# Exploring a nanobody interface with a ribosomal protein domain

Our target is a ribosomal protein eL8/eL30/eS12/Gadd45 domain-containing protein from Selenomonadaceae.

Target sequence: MDARMESRIENLLSMAARARRIVSGAFMAEETLRKGRGKYLLLAADAAEETKRKFLDMAERDRVPHVELMTTERLGRCLGKEYRAVAVLIDSGFAERLGAYLHEISTGVD

Starting nanobody binder, numbered sequentially along the chain: EVQLVESGGGVVQPGGSLRLSCVASRINIAFSSNAWYRQTPGNQRDWLATIRIIGSPLYADSVKGRFTVSRDNAKNTVYLQMNSLRPEDTALYYCRDNALGYWGQGTLVTVSS

Predicted structure:
């Protein structure tokens, strides 16, 4: 993923955090997904395997879009935390924008 | 536009095997996990298997040990190897890109005795 697109995604997540449209941490993320409020699941690429398997299983069963990207350190920083393995967007607008950025990366356009 | 095209479906006897392919275009599958689902008439699409970017694949209990998901990033293709097929595996099979939430058109698998 090129640095420009990484920066755009990081900015998007920071904005979601300031707007209180993203939850993070295992407890809040699990509660959010179980209640059907999750719009997009983010997992840090270096998160523990057990954590990834748990949240991926939950997302797949409810067909929630998801991506593994960033380190726990970088994801945490985007959200005003030190380290975060998991975060869940709870707003459709932010989720759609994230999808659009990931689409640009996948096509190599922009 | 992004396209996912499934193929490899067909009619097979119980106990037989099929290999499904999902060829992606205008999306690089290396950046996303990909999943296989199936659907019978009147029901929602049921999750079967997920191939992750890194790490072991995930499987639903109903197919664990019988189905194997894999991918070839150079061909931008995801596969589902289905062994020991049963009549209840008869369904329309879809692949999905999990990052963007896109679906293929489906490929029909019929397991008939």

Every structure and binding outcome here is a prediction from modeled complexes, not a measurement.

## I27Y, A35Y and I54N

We begin with the starting binder as our template, the best design so far. In its CDR1, Ile27 grazes target Ser106 and Ala35 grazes target Glu60, while Ile54 in CDR2 has no steady partner.

There is reason to expect that this mutant binds much more weakly. It has no reliable modeled pose. Tyrosine at 35 may crowd the region around Glu60, but we cannot separate the three changes.

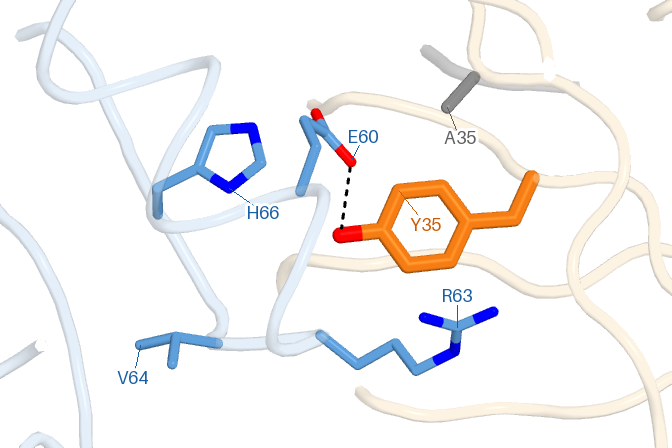
Binder A35Y near target Glu60, Arg63 and His66, with the old side chain gray, the new one orange and target residues blue. These views use one predicted model apiece and draw its polar contacts as dashes; the text counts only contacts that most of the models share.

## S56E and L100S

Binder Ser56, in CDR2, brushes target Arg53. Leu100, in CDR3, rests against Gly99, Leu102 and His103 on a target helix.

Together, these changes sharply weaken predicted binding, and no convincing pose emerges. A small, polar serine probably cannot replace leucine's hydrophobic packing. Glutamate near Arg53 sounds attractive, but any benefit is invisible here.

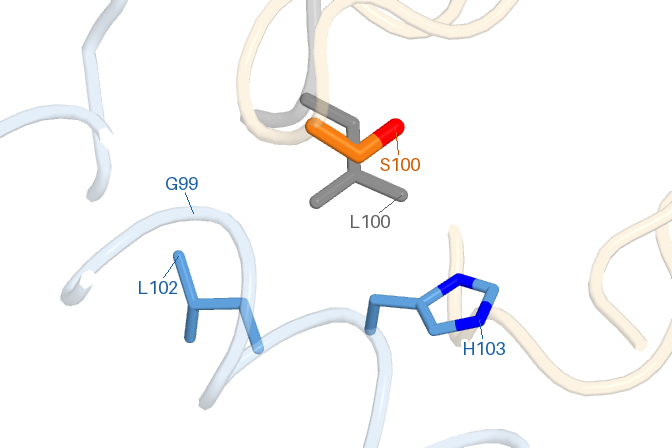
Binder L100S beside target Gly99, Leu102 and His103.

## I27S, T50K and R52N

Binder Ile27 lightly touches target Ser106. In CDR2, Thr50 packs against and hydrogen-bonds to target Glu60, while Arg52 forms a salt bridge with target Glu49, close to the like charge of Arg53.

Our calculations predict much weaker binding, and the mutant's placement is uncertain. Asparagine cannot keep the salt bridge, and lysine, despite complementing Glu60 in charge, may be too long for threonine's place.

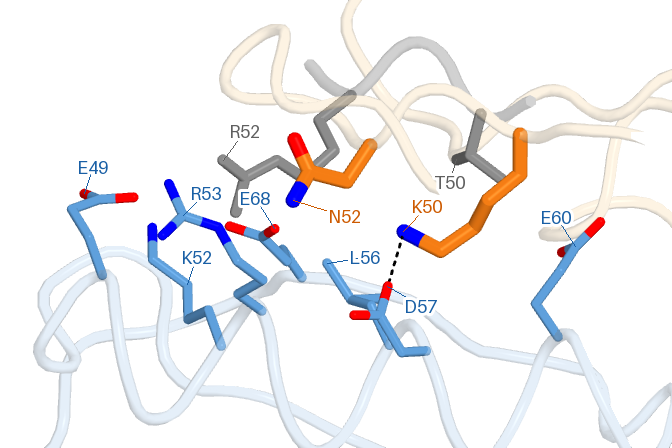
Binder R52N and T50K with target Glu49, Arg53 and Glu60.

## N28K, S56D and R96W

Binder Asn28, in CDR1, just reaches target Ser106, as Ser56 does target Arg53. Arg96 in CDR3 lies against Arg63 in a target loop and hydrogen-bonds to its backbone.

The modeled complex is likely far looser than the template's, and we get no trustworthy pose. Rigid, bulky tryptophan may be unable to reproduce arginine's backbone bond, though the other changes could also contribute.

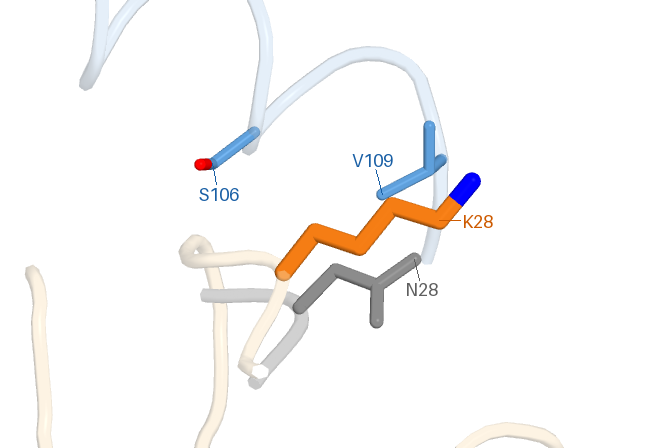
Binder N28K near target Ser106 and Val109.

## I54L and A99M

Binder Ile54 makes no lasting contact. Ala99, in CDR3, hydrogen-bonds through its backbone to Tyr40 on a target strand.

The predicted verdict is a greatly improved binder, and it becomes our template. Met99 keeps the backbone bond and packs against target Leu102, which binder Leu100 stops touching. Leu54 grazes target Glu68. Binder Arg52 gains a salt bridge with Glu68, though it also nears target Lys52, and binder Arg26 gains a backbone hydrogen bond to target His103. Methionine's hydrophobic reach and the added salt bridge may both help.

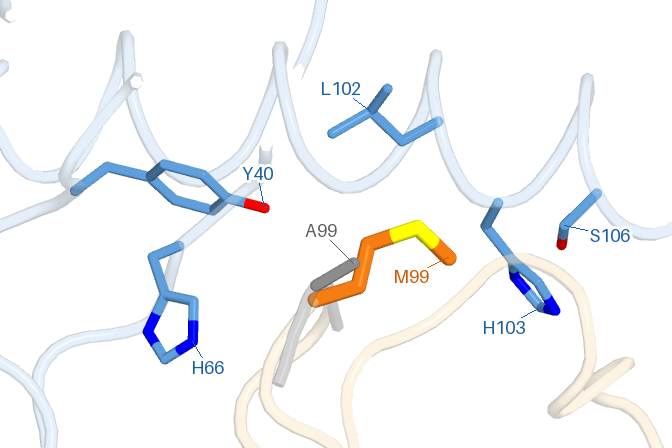
Binder A99M with target Tyr40, His66 and Leu102.

## N98S and M99A

Binder Asn98, in CDR3, hydrogen-bonds to target Glu60, packs against target His66 and pairs with it backbone to backbone. Met99 contacts target Tyr40 and Leu102.

We have reason to expect stronger binding, so both changes carry forward. Ser98 keeps these interactions with a smaller side chain. Ala99 keeps the Tyr40 bond, and binder Leu100 recovers Leu102. Binder Asn28 and Pro57 gain backbone hydrogen bonds to target Ser106 and Arg53, respectively, while Arg26 loses its bond. Serine may let the binder settle more closely; this pair does not show that alanine beats methionine.

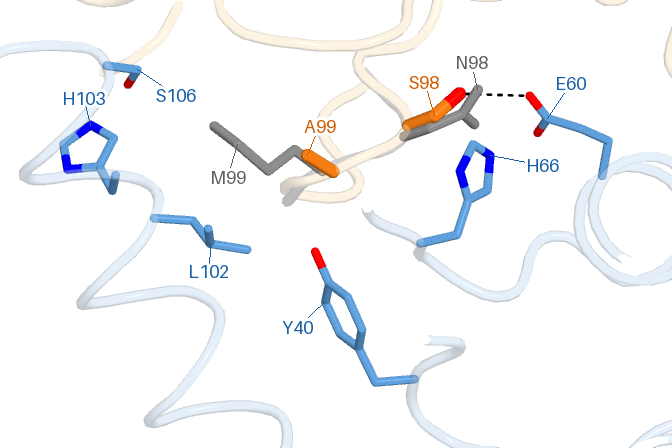
Binder N98S and M99A with target Tyr40, Glu60, His66 and Leu102.

## N28Y and L54I

Binder Asn28 now shares a backbone-to-backbone hydrogen bond with target Ser106, and Leu54 skims target Glu68.

These changes leave predicted binding about as it is, and we keep the template. Tyr28 preserves the bond and lies against target Thr107 and Gly108, Ile54 still skims Glu68, and binder Leu100 loses target Gly99. A backbone bond can survive a new side chain, but the added packing brings no evident net gain.

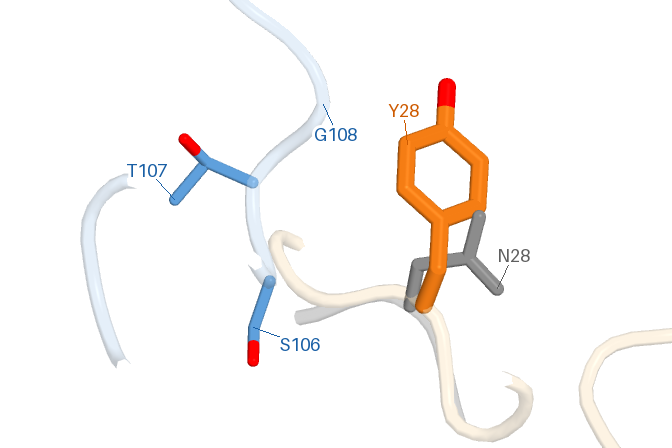
Binder N28Y beside target Ser106, Thr107 and Gly108.

## I27V and R52N

Binder Ile27 brushes target Ser106 and Thr107. Arg52 bridges target Glu49 and Glu68 and packs against Leu56, with the target's positive Lys52 and Arg53 nearby.

In our computational screen, binding comes out much weaker. The binder adopts a different pose, where Asn52 packs against target Leu69 and hydrogen-bonds to its backbone, and Val27 has no steady contact. Both mutants carrying R52N fare badly, suggesting that the salt bridges help position the binder, although both also alter position 27.

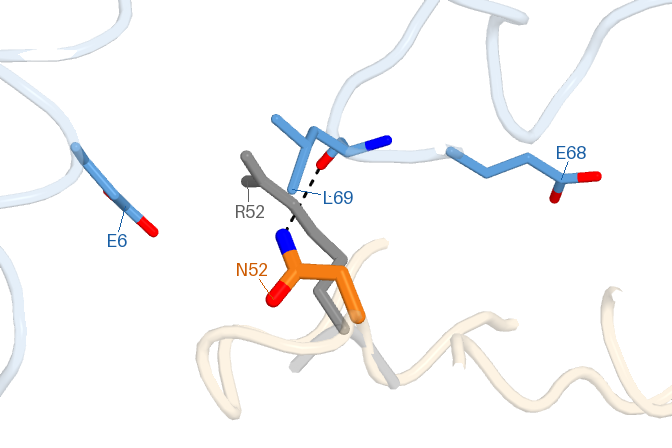
Binder R52N with target Glu6, Glu68 and Leu69, the old binder laid onto the new pose.

## S56R and R96Q

Binder Ser56 sits at the edge of target Arg53, and Arg96 holds target Arg63 through packing and a hydrogen bond to its backbone.

This complex is predicted to be far looser than the template's, with no dependable pose. Glutamine can donate hydrogen bonds but may fall short of that backbone. Arginine at 56 could also be repelled by Arg53.

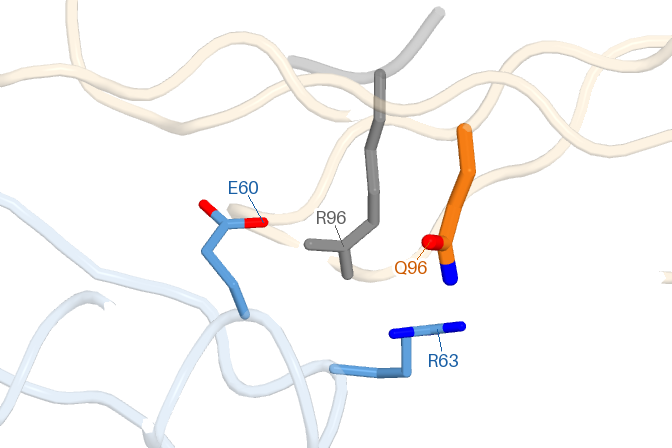
Binder R96Q near target Glu60 and Arg63.

## N28V, S56A and R96L

Binder Asn28 bonds to the backbone of target Ser106, Ser56 grazes target Arg53, and Arg96 again engages target Arg63.

Our computed verdict is a severely impaired binder, with no settled placement. Leucine's side chain cannot hydrogen-bond, which makes Arg96 a plausible source of the loss. Yet each Arg96 replacement so far comes with a Ser56 replacement, so the two remain entangled.

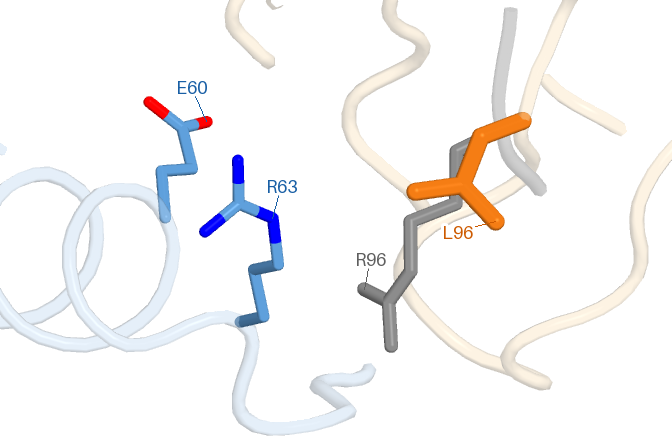
Binder R96L near target Glu60 and Arg63.

## L54I, S98L and L100I

Binder Leu54 skims target Glu68, Ser98 bonds to target Glu60 and His66, and Leu100 covers target Gly99, Leu102 and His103.

We should expect much weaker binding here, and no clear pose appears. Since L54I also occurs in a mutant that matches the template, suspicion falls on CDR3. Leucine at 98 cannot offer Glu60 a side-chain hydrogen bond, and isoleucine's earlier branching may fit poorly at 100.

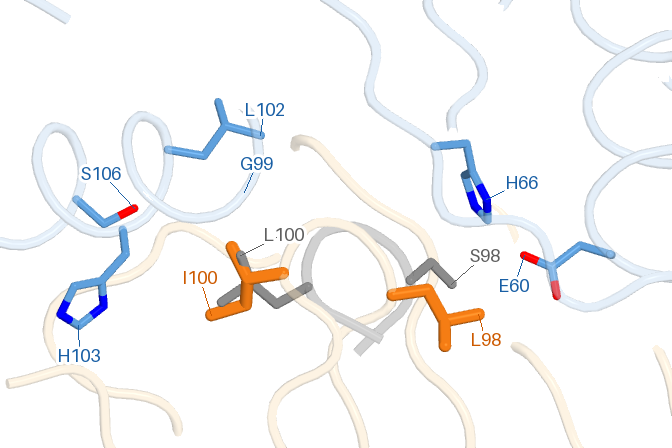
Binder S98L and L100I with target Glu60, His66, Leu102 and His103.

## S33R, R96F and S98G

Binder Ser33, in CDR1, lightly touches target His66. Arg96 holds target Arg63, and Ser98 links target Glu60 and His66.

This combination greatly weakens predicted binding and leaves the pose unresolved. Neither phenylalanine nor glycine has a side chain that hydrogen-bonds, so the polar network probably suffers. Arginine at 33 may add crowding.

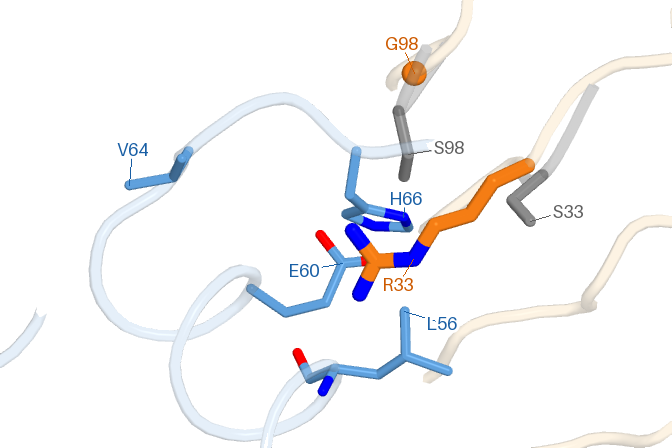
Binder S33R and S98G near target Glu60 and His66, the mutant laid onto the earlier design's pose.

## N28H, S98I and A99Y

Binder Asn28 and Ala99 make backbone hydrogen bonds to target Ser106 and Tyr40, respectively. Ser98 contacts target Glu60 and His66.

The screen predicts a large loss of binding, without a credible pose. Isoleucine, like leucine and glycine, removes the hydroxyl at 98. Position 99 accepts flexible methionine, so size alone is an unlikely problem, but a rigid ring might not fit.

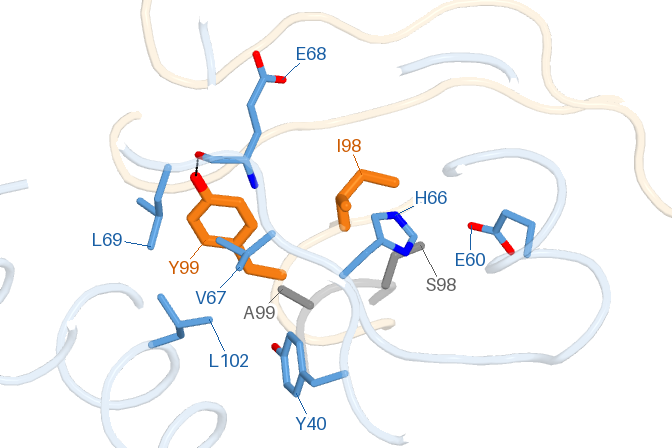
Binder A99Y and S98I with target Tyr40, Glu60, His66 and Leu102.

## F31I, S56G and L58V

Binder Phe31, in CDR1, rests on target Ser106. In CDR2, Ser56 brushes target Arg53, and Leu58 packs against Arg53 and Leu56 on the same target helix.

The modeled complex is likely much looser than the template's. Ile31 touches Ile105 and Ser106, Val58 keeps leucine's partners, and Gly56 has no steady contact. Binder Trp47 gains target Asp57, while Thr50 trades its packing on Glu60 for Leu56. These modest shifts do not explain so large a loss.

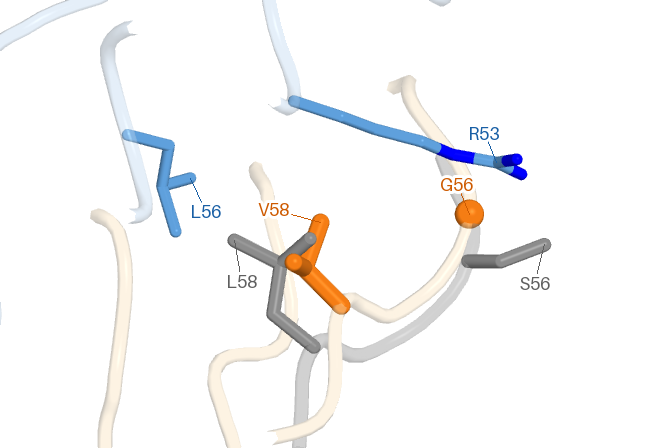
Binder L58V and S56G beside target Arg53 and Leu56.

## R26L and F31S

In CDR1, binder Arg26 grazes target His103 and Thr107, while Phe31 lies against target Ser106.

The prediction for this mutant is a badly impaired binder, which we cannot place with confidence. Both Phe31 replacements accompany large losses, so the ring may support the loop or its packing, though neither is tested alone.

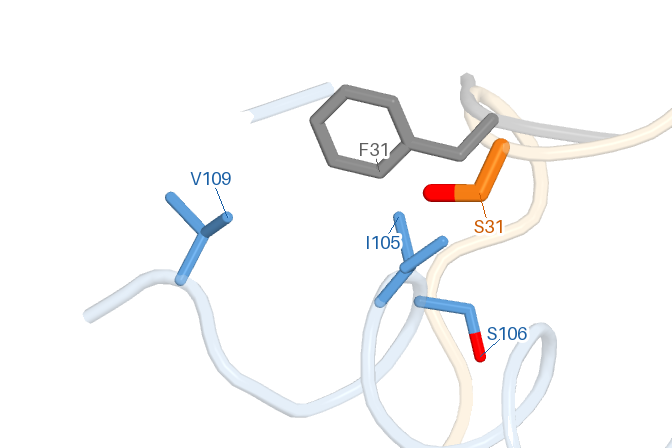
Binder F31S near target Ile105, Ser106 and Val109, the mutant laid onto the earlier design's pose.

## N28Y, N34M and A99M

Binder Asn28 and Ala99 bond through their backbones to target Ser106 and Tyr40. Asn34, in CDR1, has no steady target contact.

There is reason to expect stronger binding, and we adopt all three changes. Both backbone bonds survive. Tyr28 packs against target Thr107, Met99 reaches target Val67 and Leu102, and Met34 stays out of contact. Binder Arg52 is no longer close to target Lys52, and Leu100 loses target Gly99. Since N28Y brings no gain in its earlier pairing, methionine's hydrophobic packing at 99 is an appealing explanation, but Met34 could help indirectly.

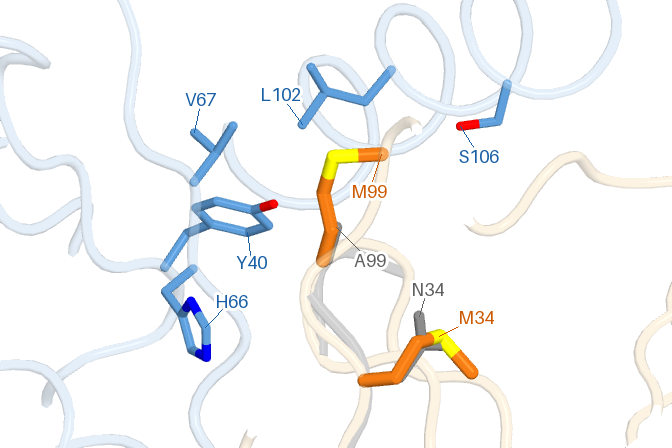
Binder A99M and N34M with target Tyr40, His66, Val67 and Leu102.

## What this target wants from a binder

This last mutant is our best overall, carrying N28Y, N34M, I54L, N98S and A99M. Its modeled interface is confident, and it is predicted to bind far better than the starting design.

Final sequence: EVQLVESGGGVVQPGGSLRLSCVASRIYIAFSSMAWYRQTPGNQRDWLATIRILGSPLYADSVKGRFTVSRDNAKNTVYLQMNSLRPEDTALYYCRDSMLGYWGQGTLVTVSS

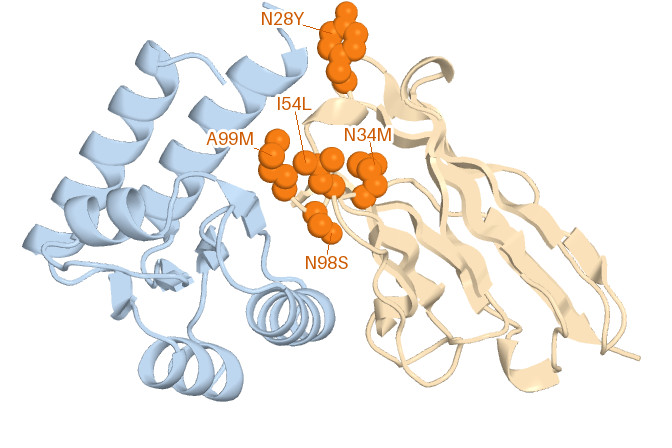
The whole final complex, with the target pale blue, the binder pale orange and side chains that differ from the start as orange spheres.

The predictions favor a polar center around target Glu60 and Arg63. Binder Tyr37, Thr50 and a small polar residue at 98, preferably serine, hydrogen-bond to Glu60. Arg96 and framework Gln44 and Arg45 bond to Arg63, while the untested Trp47 and Trp103 pack around this center.

On one side, the models favor a long, positive Arg52 reaching target Glu49 and Glu68, with binder Leu58 against target Arg53 and Leu56. On the other, they favor hydrophobic Met99 and Leu100 around target Val67, Leu102 and His103, and Phe31 retained in CDR1. Backbone bonds from binder positions 28, 98 and 99 to target Ser106, His66 and Tyr40 appear worth preserving.

The predictions discourage replacing binder Arg52, Ser56 or Arg96, putting glycine or branched hydrophobic residues at 98, and crowding positions 35 and 50. Because every mutant combines changes, these are expected preferences rather than isolated effects.